The target is a bacterial O-acetyl-ADP-ribose deacetylase.

Target sequence: MKSRIHVLQGDITQLAVDVIVNAANSSLMGGGGVDGAIHRAAGPELLEACQKVRRQQGECPTGHAVITIAGNLPARAVIHTVGPVWRDGEHNEDQLLHDAYLNSLKLAQANGYKSIAFPAISTGVYGFPRAAAAEIAVKTVSDFITRHALPEQIYFVCYDEENSRLYNRLLTQQGDE

Starting binder sequence: GLSPKERADKAVKKILGKDVKFKLVVQEDDDEDYPPSRFIFIEIFFDKISKEDKEKIEKAIEEALKNYKGKRVEVLIYE

Predicted structure:
């Protein structure tokens, strides 16, 4: 297989991959956007699992990730990661977004998962500029897979065609497969 | 009536003054075709905030939103 990285336009909650990534807030208790969609599709078992994580460790810090069961989702697990809120670019936002992707990949690898799907992290109400966020996402994933066999397949799941074209352009510009 | 964001903004400014710098994010699931989230999330980002002011702000926002759609208010304050 020449490429391990794929771009999809669609609904991440419908993907039958090993793990999907949820763009969570630090409470882990749900939210709007993709977080809300994932919780609605997974049903109440997902929130119960998040509450258990919350009791065991407290909040999930920005840049960190945790893993739970997937409830009624077709995926086998959910990785919840907390991306930064965009302020002005001077609050370590680039590094924190990189860490959110990296720590999600590490969790998938540690659990032996072969496939992972990412939404766009921090580009909704958190306000991270779309092009900069996509650059960090593509670079972080590309760097990781050059050193690691797992996950075998990585999907960037985009809400709209504009974002899908952005990710495809960035992958072409890197020239890697 | 005032939106949750406007209520939270006013509560912060009443405690810390109108010139305080912060960013406010409000999240809730408003999909009426599926059972709504039991939560509304108020996320606030400061450069620096004392523990005493953090507690005052949490309580003030919880009070300002206590009857909002029957939802439980979750306040998250970041430095």
């Amino acid at each position: 297989m020449k490429s391990r990285i794929h771009v999809l336009q669609g609904d991440i909650t419908q993907l039958a991959v090993d793990v999907i990534v949820n763009a969570a807030n630090s409470s882990l208790m749900g939210g709007g956007g993709v977080d809300g969609a994932i919780h609605r599709a997974a049903g109440p078992e997902l929130l119960e699992a998040c509450q258990k994580v919350r009791r065991q460790q407290g909040e999930c810090p920005t840049g960190h990730a945790v893993i739970t069961i997937a409830g009624n989702l077709p995926a086998r697990a959910v990785i919840h990661t907390v991306g930064p809120v965009w302020r002005d670019g001077e609050h370590n936002e680039d590094q924190l977004l990189h860490d959110a992707y990296l720590n999600s990949l590490k969790l998938a690898q540690a659990n032996g998962y072969k496939s992972i799907a990412f939404p766009a992290i921090s580009t909704g109400v958190y306000g991270f500029p779309r092009a900069a966020a996509a650059e960090i996402a593509v670079k972080t994933v590309s760097d990781f897979i050059t050193r690691h066999a797992l996950p075998e397949q990585i999907y960037f799941v985009c809400y709209d065609e504009e974002n899908s074209r952005l990710y495809n352009r960035l992958l072409t510009q890197q020239g890697d497969e | 009536g005032l939106s949750p964001k406007e209520r939270a903004d006013k509560a912060v400014k009443k405690i810390l003054g109108k010139d305080v710098k912060f960013k406010l994010v409000v999240q809730e699931d408003d999909d009426e075709d599926y059972p709504p989230s039991r939560f509304i999330f108020i996320e606030i980002f400061f450069d620096k905030i004392s523990k005493e002011d953090k507690e005052k702000i949490e309580k003030a926002i919880e009070e300002a939103l206590k009857n909002y759609k029957g939802k439980r208010v979750e306040v998250l304050i970041y430095e």

All structures and binding effects here are predictions from modelled interfaces, not measurements.

Q: Compared with the baseline, the best design so far, does the K23Y candidate have improved predicted binding?

A: No, it is on a par, so the starting design stays. Binder K23, on the first strand, rests against target V85 and hydrogen-bonds to the W86 backbone. Tyrosine does both and also reaches target R87, but binder F45 loses touch with that arginine, so the changes may cancel.

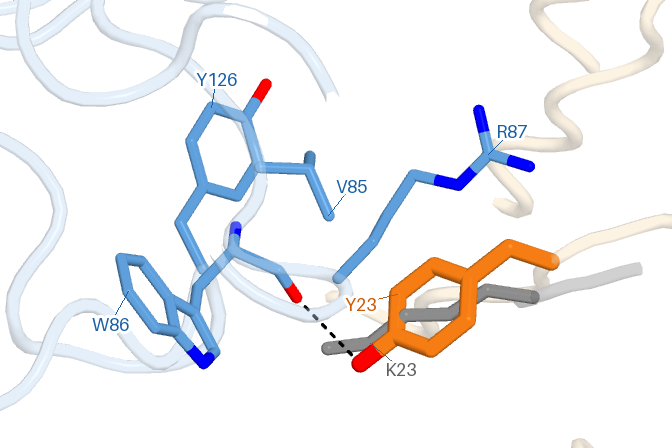
K23Y near target V85, W86, R87 and Y126, with the old side chain gray, the new one orange and target residues blue. These views use one predicted model apiece and draw its polar contacts as dashes; the text counts only contacts that most of the models share.

Q: E28S+D29Q+Y34F: keep or toss, binding-wise?

A: Toss; predicted binding worsens, and the candidate has no reliable docked position. In the baseline, binder E28 grazes target G32, D29 forms a salt bridge with target R40, and loop residue Y34 leans on the same arginine. Neutral glutamine cannot replace that charge pairing, a plausible cause, though the mutations are not separated.

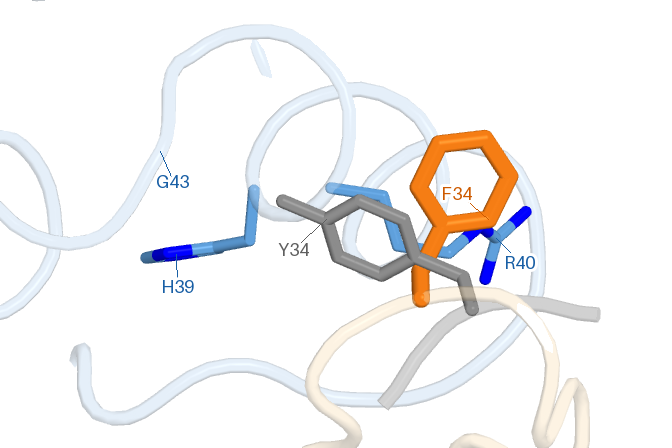
Y34F, overlaid on the earlier design's pose, with target H39, R40 and G43.

Q: Is the F45P+Y78E candidate an improvement over the baseline?

A: No, it is a predicted step backward, with an uncertain binding mode. Binder F45, on the second strand, covers target V85 and R87, while Y78, on the third, touches and hydrogen-bonds to target S26. Proline tends to disrupt strands and glutamate replaces a ring with a charge, so either could be responsible.

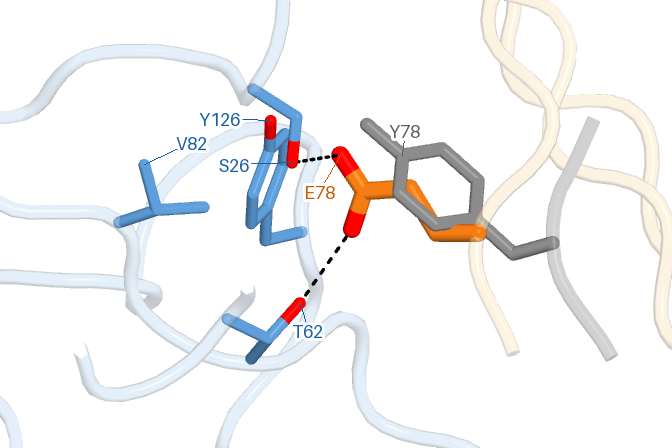
Y78E with target S26, T62, V82 and Y126.

Q: Does Q27M+D47W make this a better binder?

A: No, a worse one by prediction, and it cannot be placed confidently. Binder Q27 lies against target V125. Binder loop residue D47 forms a salt bridge with target R87 and a hydrogen bond with H91. Tryptophan offers no negative charge there, which may matter, but methionine's share is unknown.

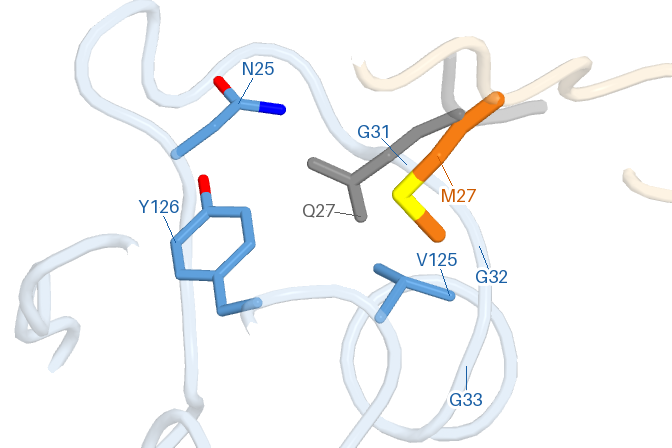
Q27M with target N25, G31, G32, G33, V125 and Y126.

Q: Is the binder predicted to bind the target better with Y34L?

A: No, about the same, and the baseline stands. Leucine sits against target R40 as tyrosine does, suggesting that this loop position needs neither a ring nor a hydroxyl to cover the arginine.

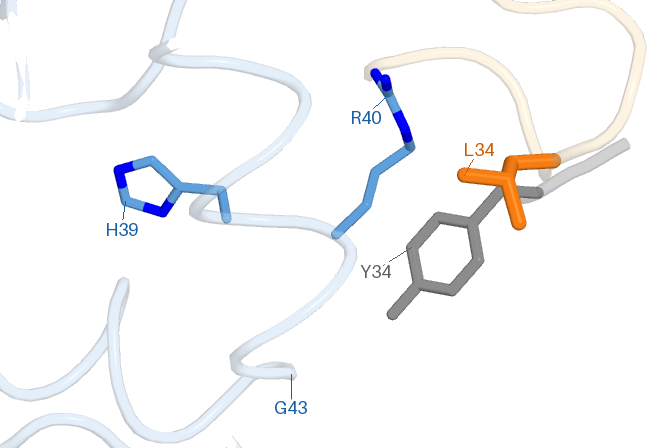
Y34L with target H39, R40 and G43.

Q: True or false: compared with the baseline, V25A changes predicted binding very little.

A: False; it deteriorates, and no dependable pose emerges. Binder V25, on the first strand, nestles against target V85, V125 and Y126. Alanine is probably too small to fill this hydrophobic patch, and since the mutation comes alone, the loss can be assigned to it.

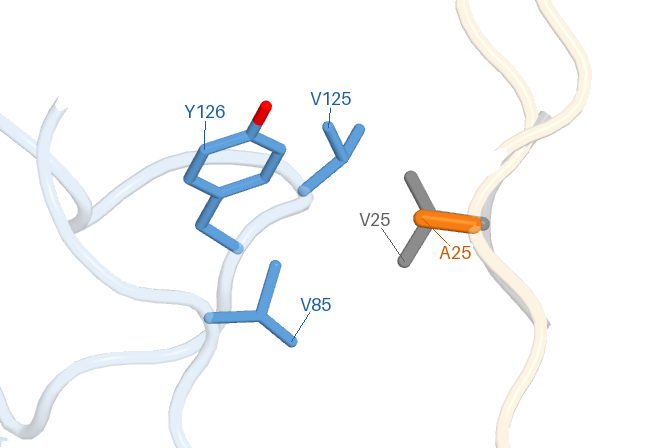
V25A with target V85, V125 and Y126.

Q: Compared with the baseline, does the F41L candidate have improved binding?

A: Yes, predicted binding improves greatly, and this becomes the baseline. Binder F41, on the second strand, presses on target M29, G30 and G31. Leucine meets target N25 instead, a contact binder L76 gives up, while binder Y34 gains target G43 and P44. Perhaps the smaller side chain lets the binder settle more comfortably beside the glycine-rich loop.

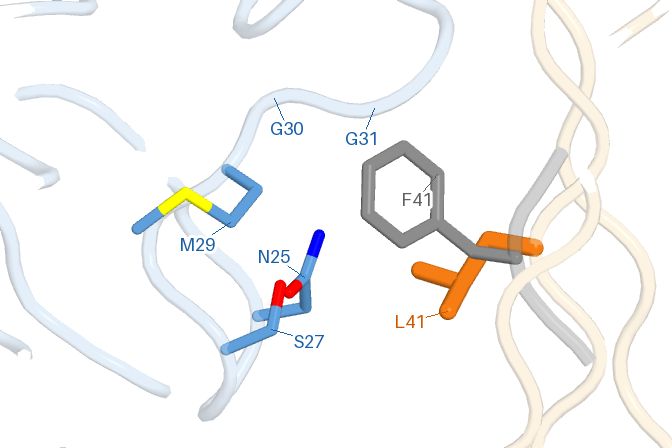
F41L with target N25, S27, M29, G30 and G31.

Q: K13R+S37A+Y78H: keep or toss?

A: Keep; predicted binding improves, and all three mutations enter the baseline. Binder position 13, in the first helix, has no stable contact with the target as lysine or arginine. In a binder loop, A37 brushes target R40, where serine had no lasting contact. Binder H78 only skims target S26, losing tyrosine's hydrogen bond. These contacts do not explain the gain, and no single mutation can claim it.

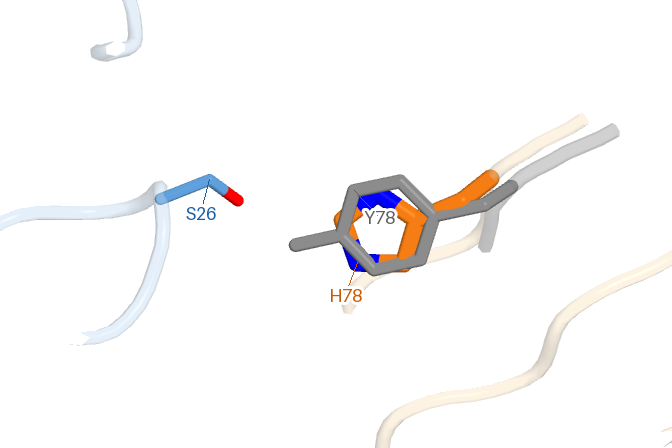
Y78H with target S26.

Q: Is the F39V+F45I candidate an improvement over the baseline?

A: No, it is predicted to be on par and is set aside. On the binder's second strand, V39 still touches target G31, and I45 still covers target V85 and R87, so neither ring seems essential. Binder E74, L76 and H78 pick up target M29, N25 and S26 respectively, while binder D47 loses its hydrogen bond to target H91.

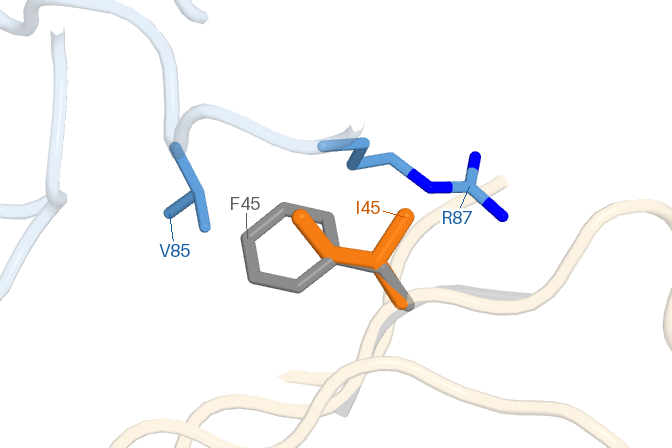
F45I with target V85 and R87.

Q: Does Q27E make this a better binder?

A: No, a worse one in the model. Binder Q27, on the first strand, now hydrogen-bonds to the target's G32 backbone as well as touching V125, and glutamate preserves both. Yet binder V25 loses target V85, L41 loses N25, and F45 loses R87. A negative charge may be costly in this partly nonpolar spot, shifting the binder's sheet.

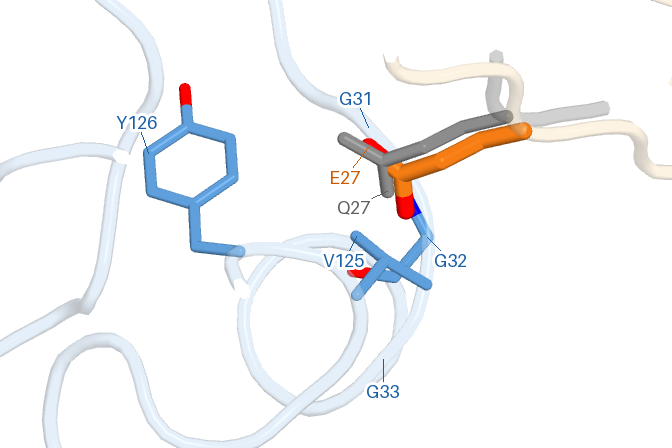
Q27E with target G31, G32, G33, V125 and Y126.

Q: Does the binder bind the target better with E43W+F45Y?

A: No, it is predicted to be much worse, with no trustworthy placement. Binder E43, on the second strand, lies against target Y126 and hydrogen-bonds to it, while neighboring F45 covers target V85 and R87. Bulky tryptophan could break that bond and crowd the site, although tyrosine's added hydroxyl may also contribute.

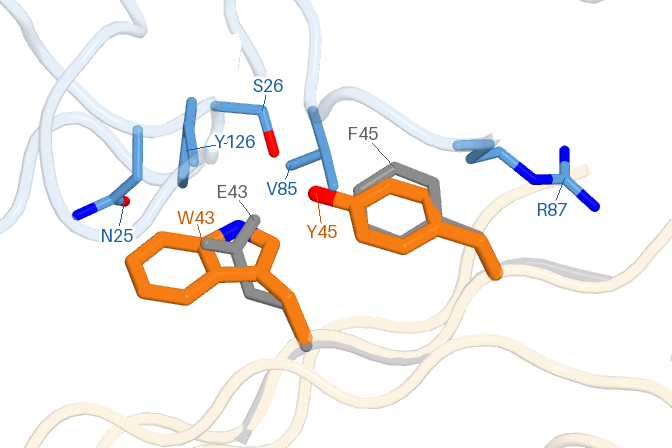
E43W+F45Y, overlaid on the earlier design's pose, with target N25, S26, V85, R87 and Y126.

Q: True or false: compared with the baseline, I40V+F45H changes predicted binding very little.

A: False; it improves, and both mutations are carried forward. Binder position 40, on the second strand, makes no steady contact with the target before or after, and H45 keeps phenylalanine's partners, target V85 and R87. The gains appear on the third strand: binder L76 regains target N25, and H78 hydrogen-bonds to target S26 and E59. A subtle repositioning may be at work, arising from either mutation or both.

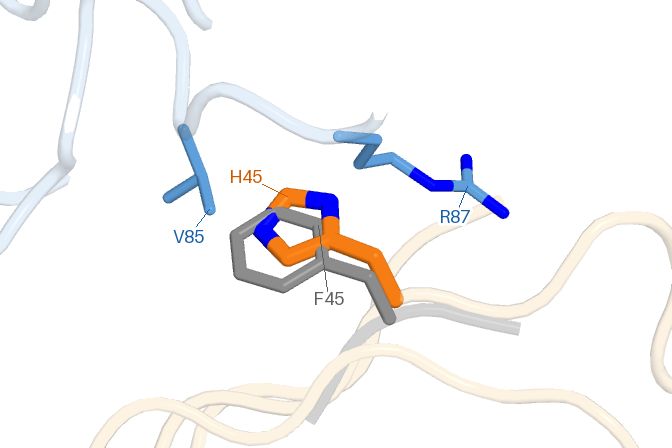
F45H with target V85 and R87.

Q: Compared with the baseline, does the D29Y+F39Y+D47K candidate have improved binding?

A: No, predicted binding declines sharply, and the docking becomes uncertain. The mutations remove the aspartates that pair binder position 29 with target R40 and position 47 with target R87 and H91. Lysine may even repel R87, and tyrosine enlarges the binder ring lying on target G31. The lost salt bridges are likely suspects, though neither is tested alone.

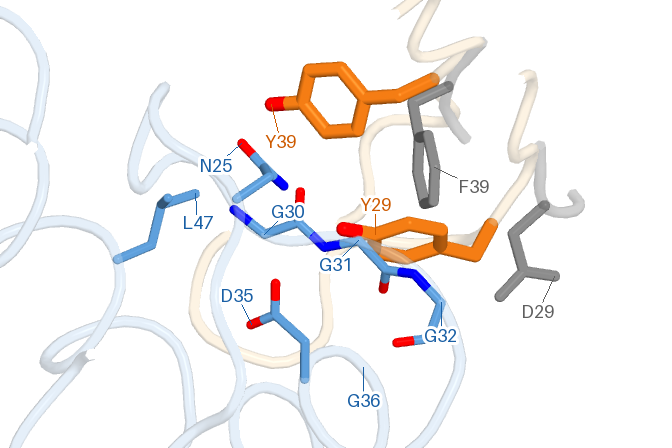
F39Y and D29Y, overlaid on the earlier design's pose, with target N25, G30, G31, G32, D35, G36 and L47.

Q: D31E+F39S+L76E: keep or toss, binding-wise?

A: Toss; predicted binding worsens greatly. In a binder loop, E31 touches target R40 without aspartate's salt bridge. Binder S39 no longer holds onto target G31. Binder E76 trades leucine's contact with target N25 and S27 for a position near the like-charged target E59, and binder H78 loses its hydrogen bonds to S26 and E59. Binder K23 gains a hydrogen bond to the target's W86 backbone, apparently too little to compensate. Any of the mutations could contribute.

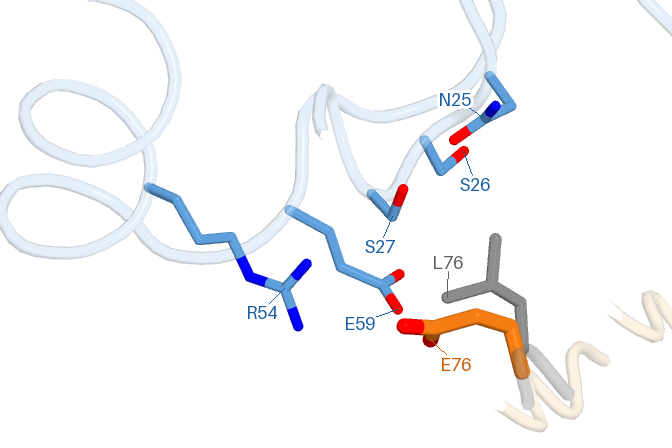
L76E with target N25, S26, S27, R54 and E59.

Q: Is the P36A+H45L+L76Y candidate an improvement over the baseline?

A: No, it is a predicted step backward and is dropped. Binder loop residue P36 rests on target L47, a contact alanine does not sustain. Binder L45 still covers target V85 and R87, while Y76 keeps target S27 but loses N25. The lost packing may explain the decline, though the blame cannot be divided.

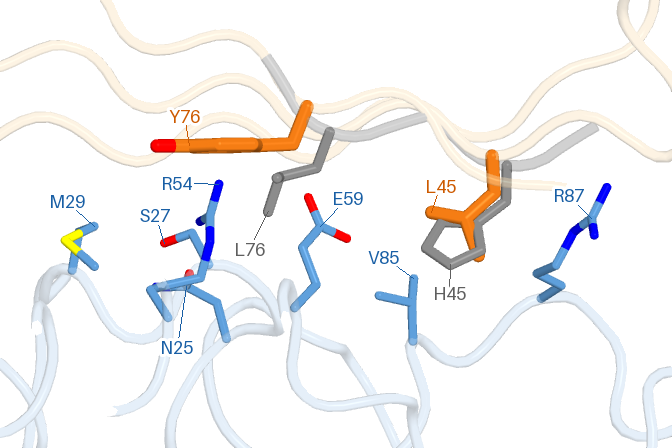
L76Y and H45L with target N25, S27, M29, R54, E59, V85 and R87.

The best design overall carries K13R+S37A+I40V+F41L+F45H+Y78H. It has a confidently modelled interface and is predicted to bind far better than the starting design.

Final binder sequence: GLSPKERADKAVRKILGKDVKFKLVVQEDDDEDYPPARFVLIEIHFDKISKEDKEKIEKAIEEALKNYKGKRVEVLIHE

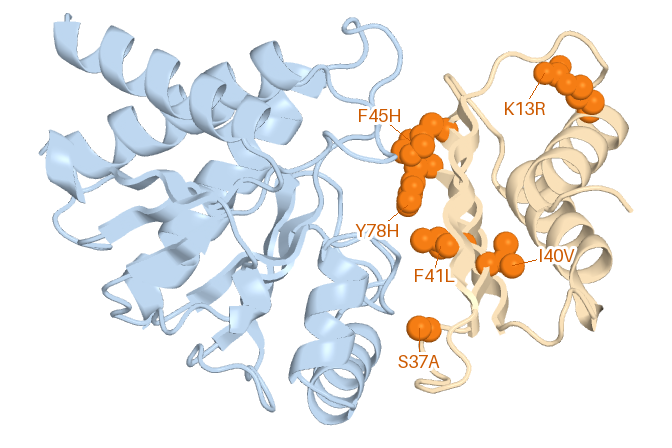
The final complex, with the target pale blue, the binder pale orange and side chains that differ from the start as orange spheres.

The predictions favor a binder that lays its sheet across the target's loops with well-fitted side chains. The clearest evidence comes from single mutations: valine over alanine at binder position 25, against target V85, V125 and Y126; leucine over phenylalanine at 41, beside target N25; and neutral glutamine over glutamate at 27, by target G32 and V125.

Combined mutations suggest, less firmly, keeping binder D29 and D31 paired with target R40, D47 with target R87 and H91, and E43 with target Y126. They also support nonpolar packing from binder P36 on target L47, position 39 on target G31, and L76 on target N25 and S27. Histidines at binder positions 45 and 78 accompany predicted gains, the first covering target V85 and R87 and the second bonding to target S26 and E59, while positions 23 and 34 tolerate the single substitutions tried.

The changes to avoid, on these predictions, are shrinking binder V25, removing the acids that face the target's arginines, putting proline or tryptophan into the second strand, and adding negative charge beside target V125 or E59.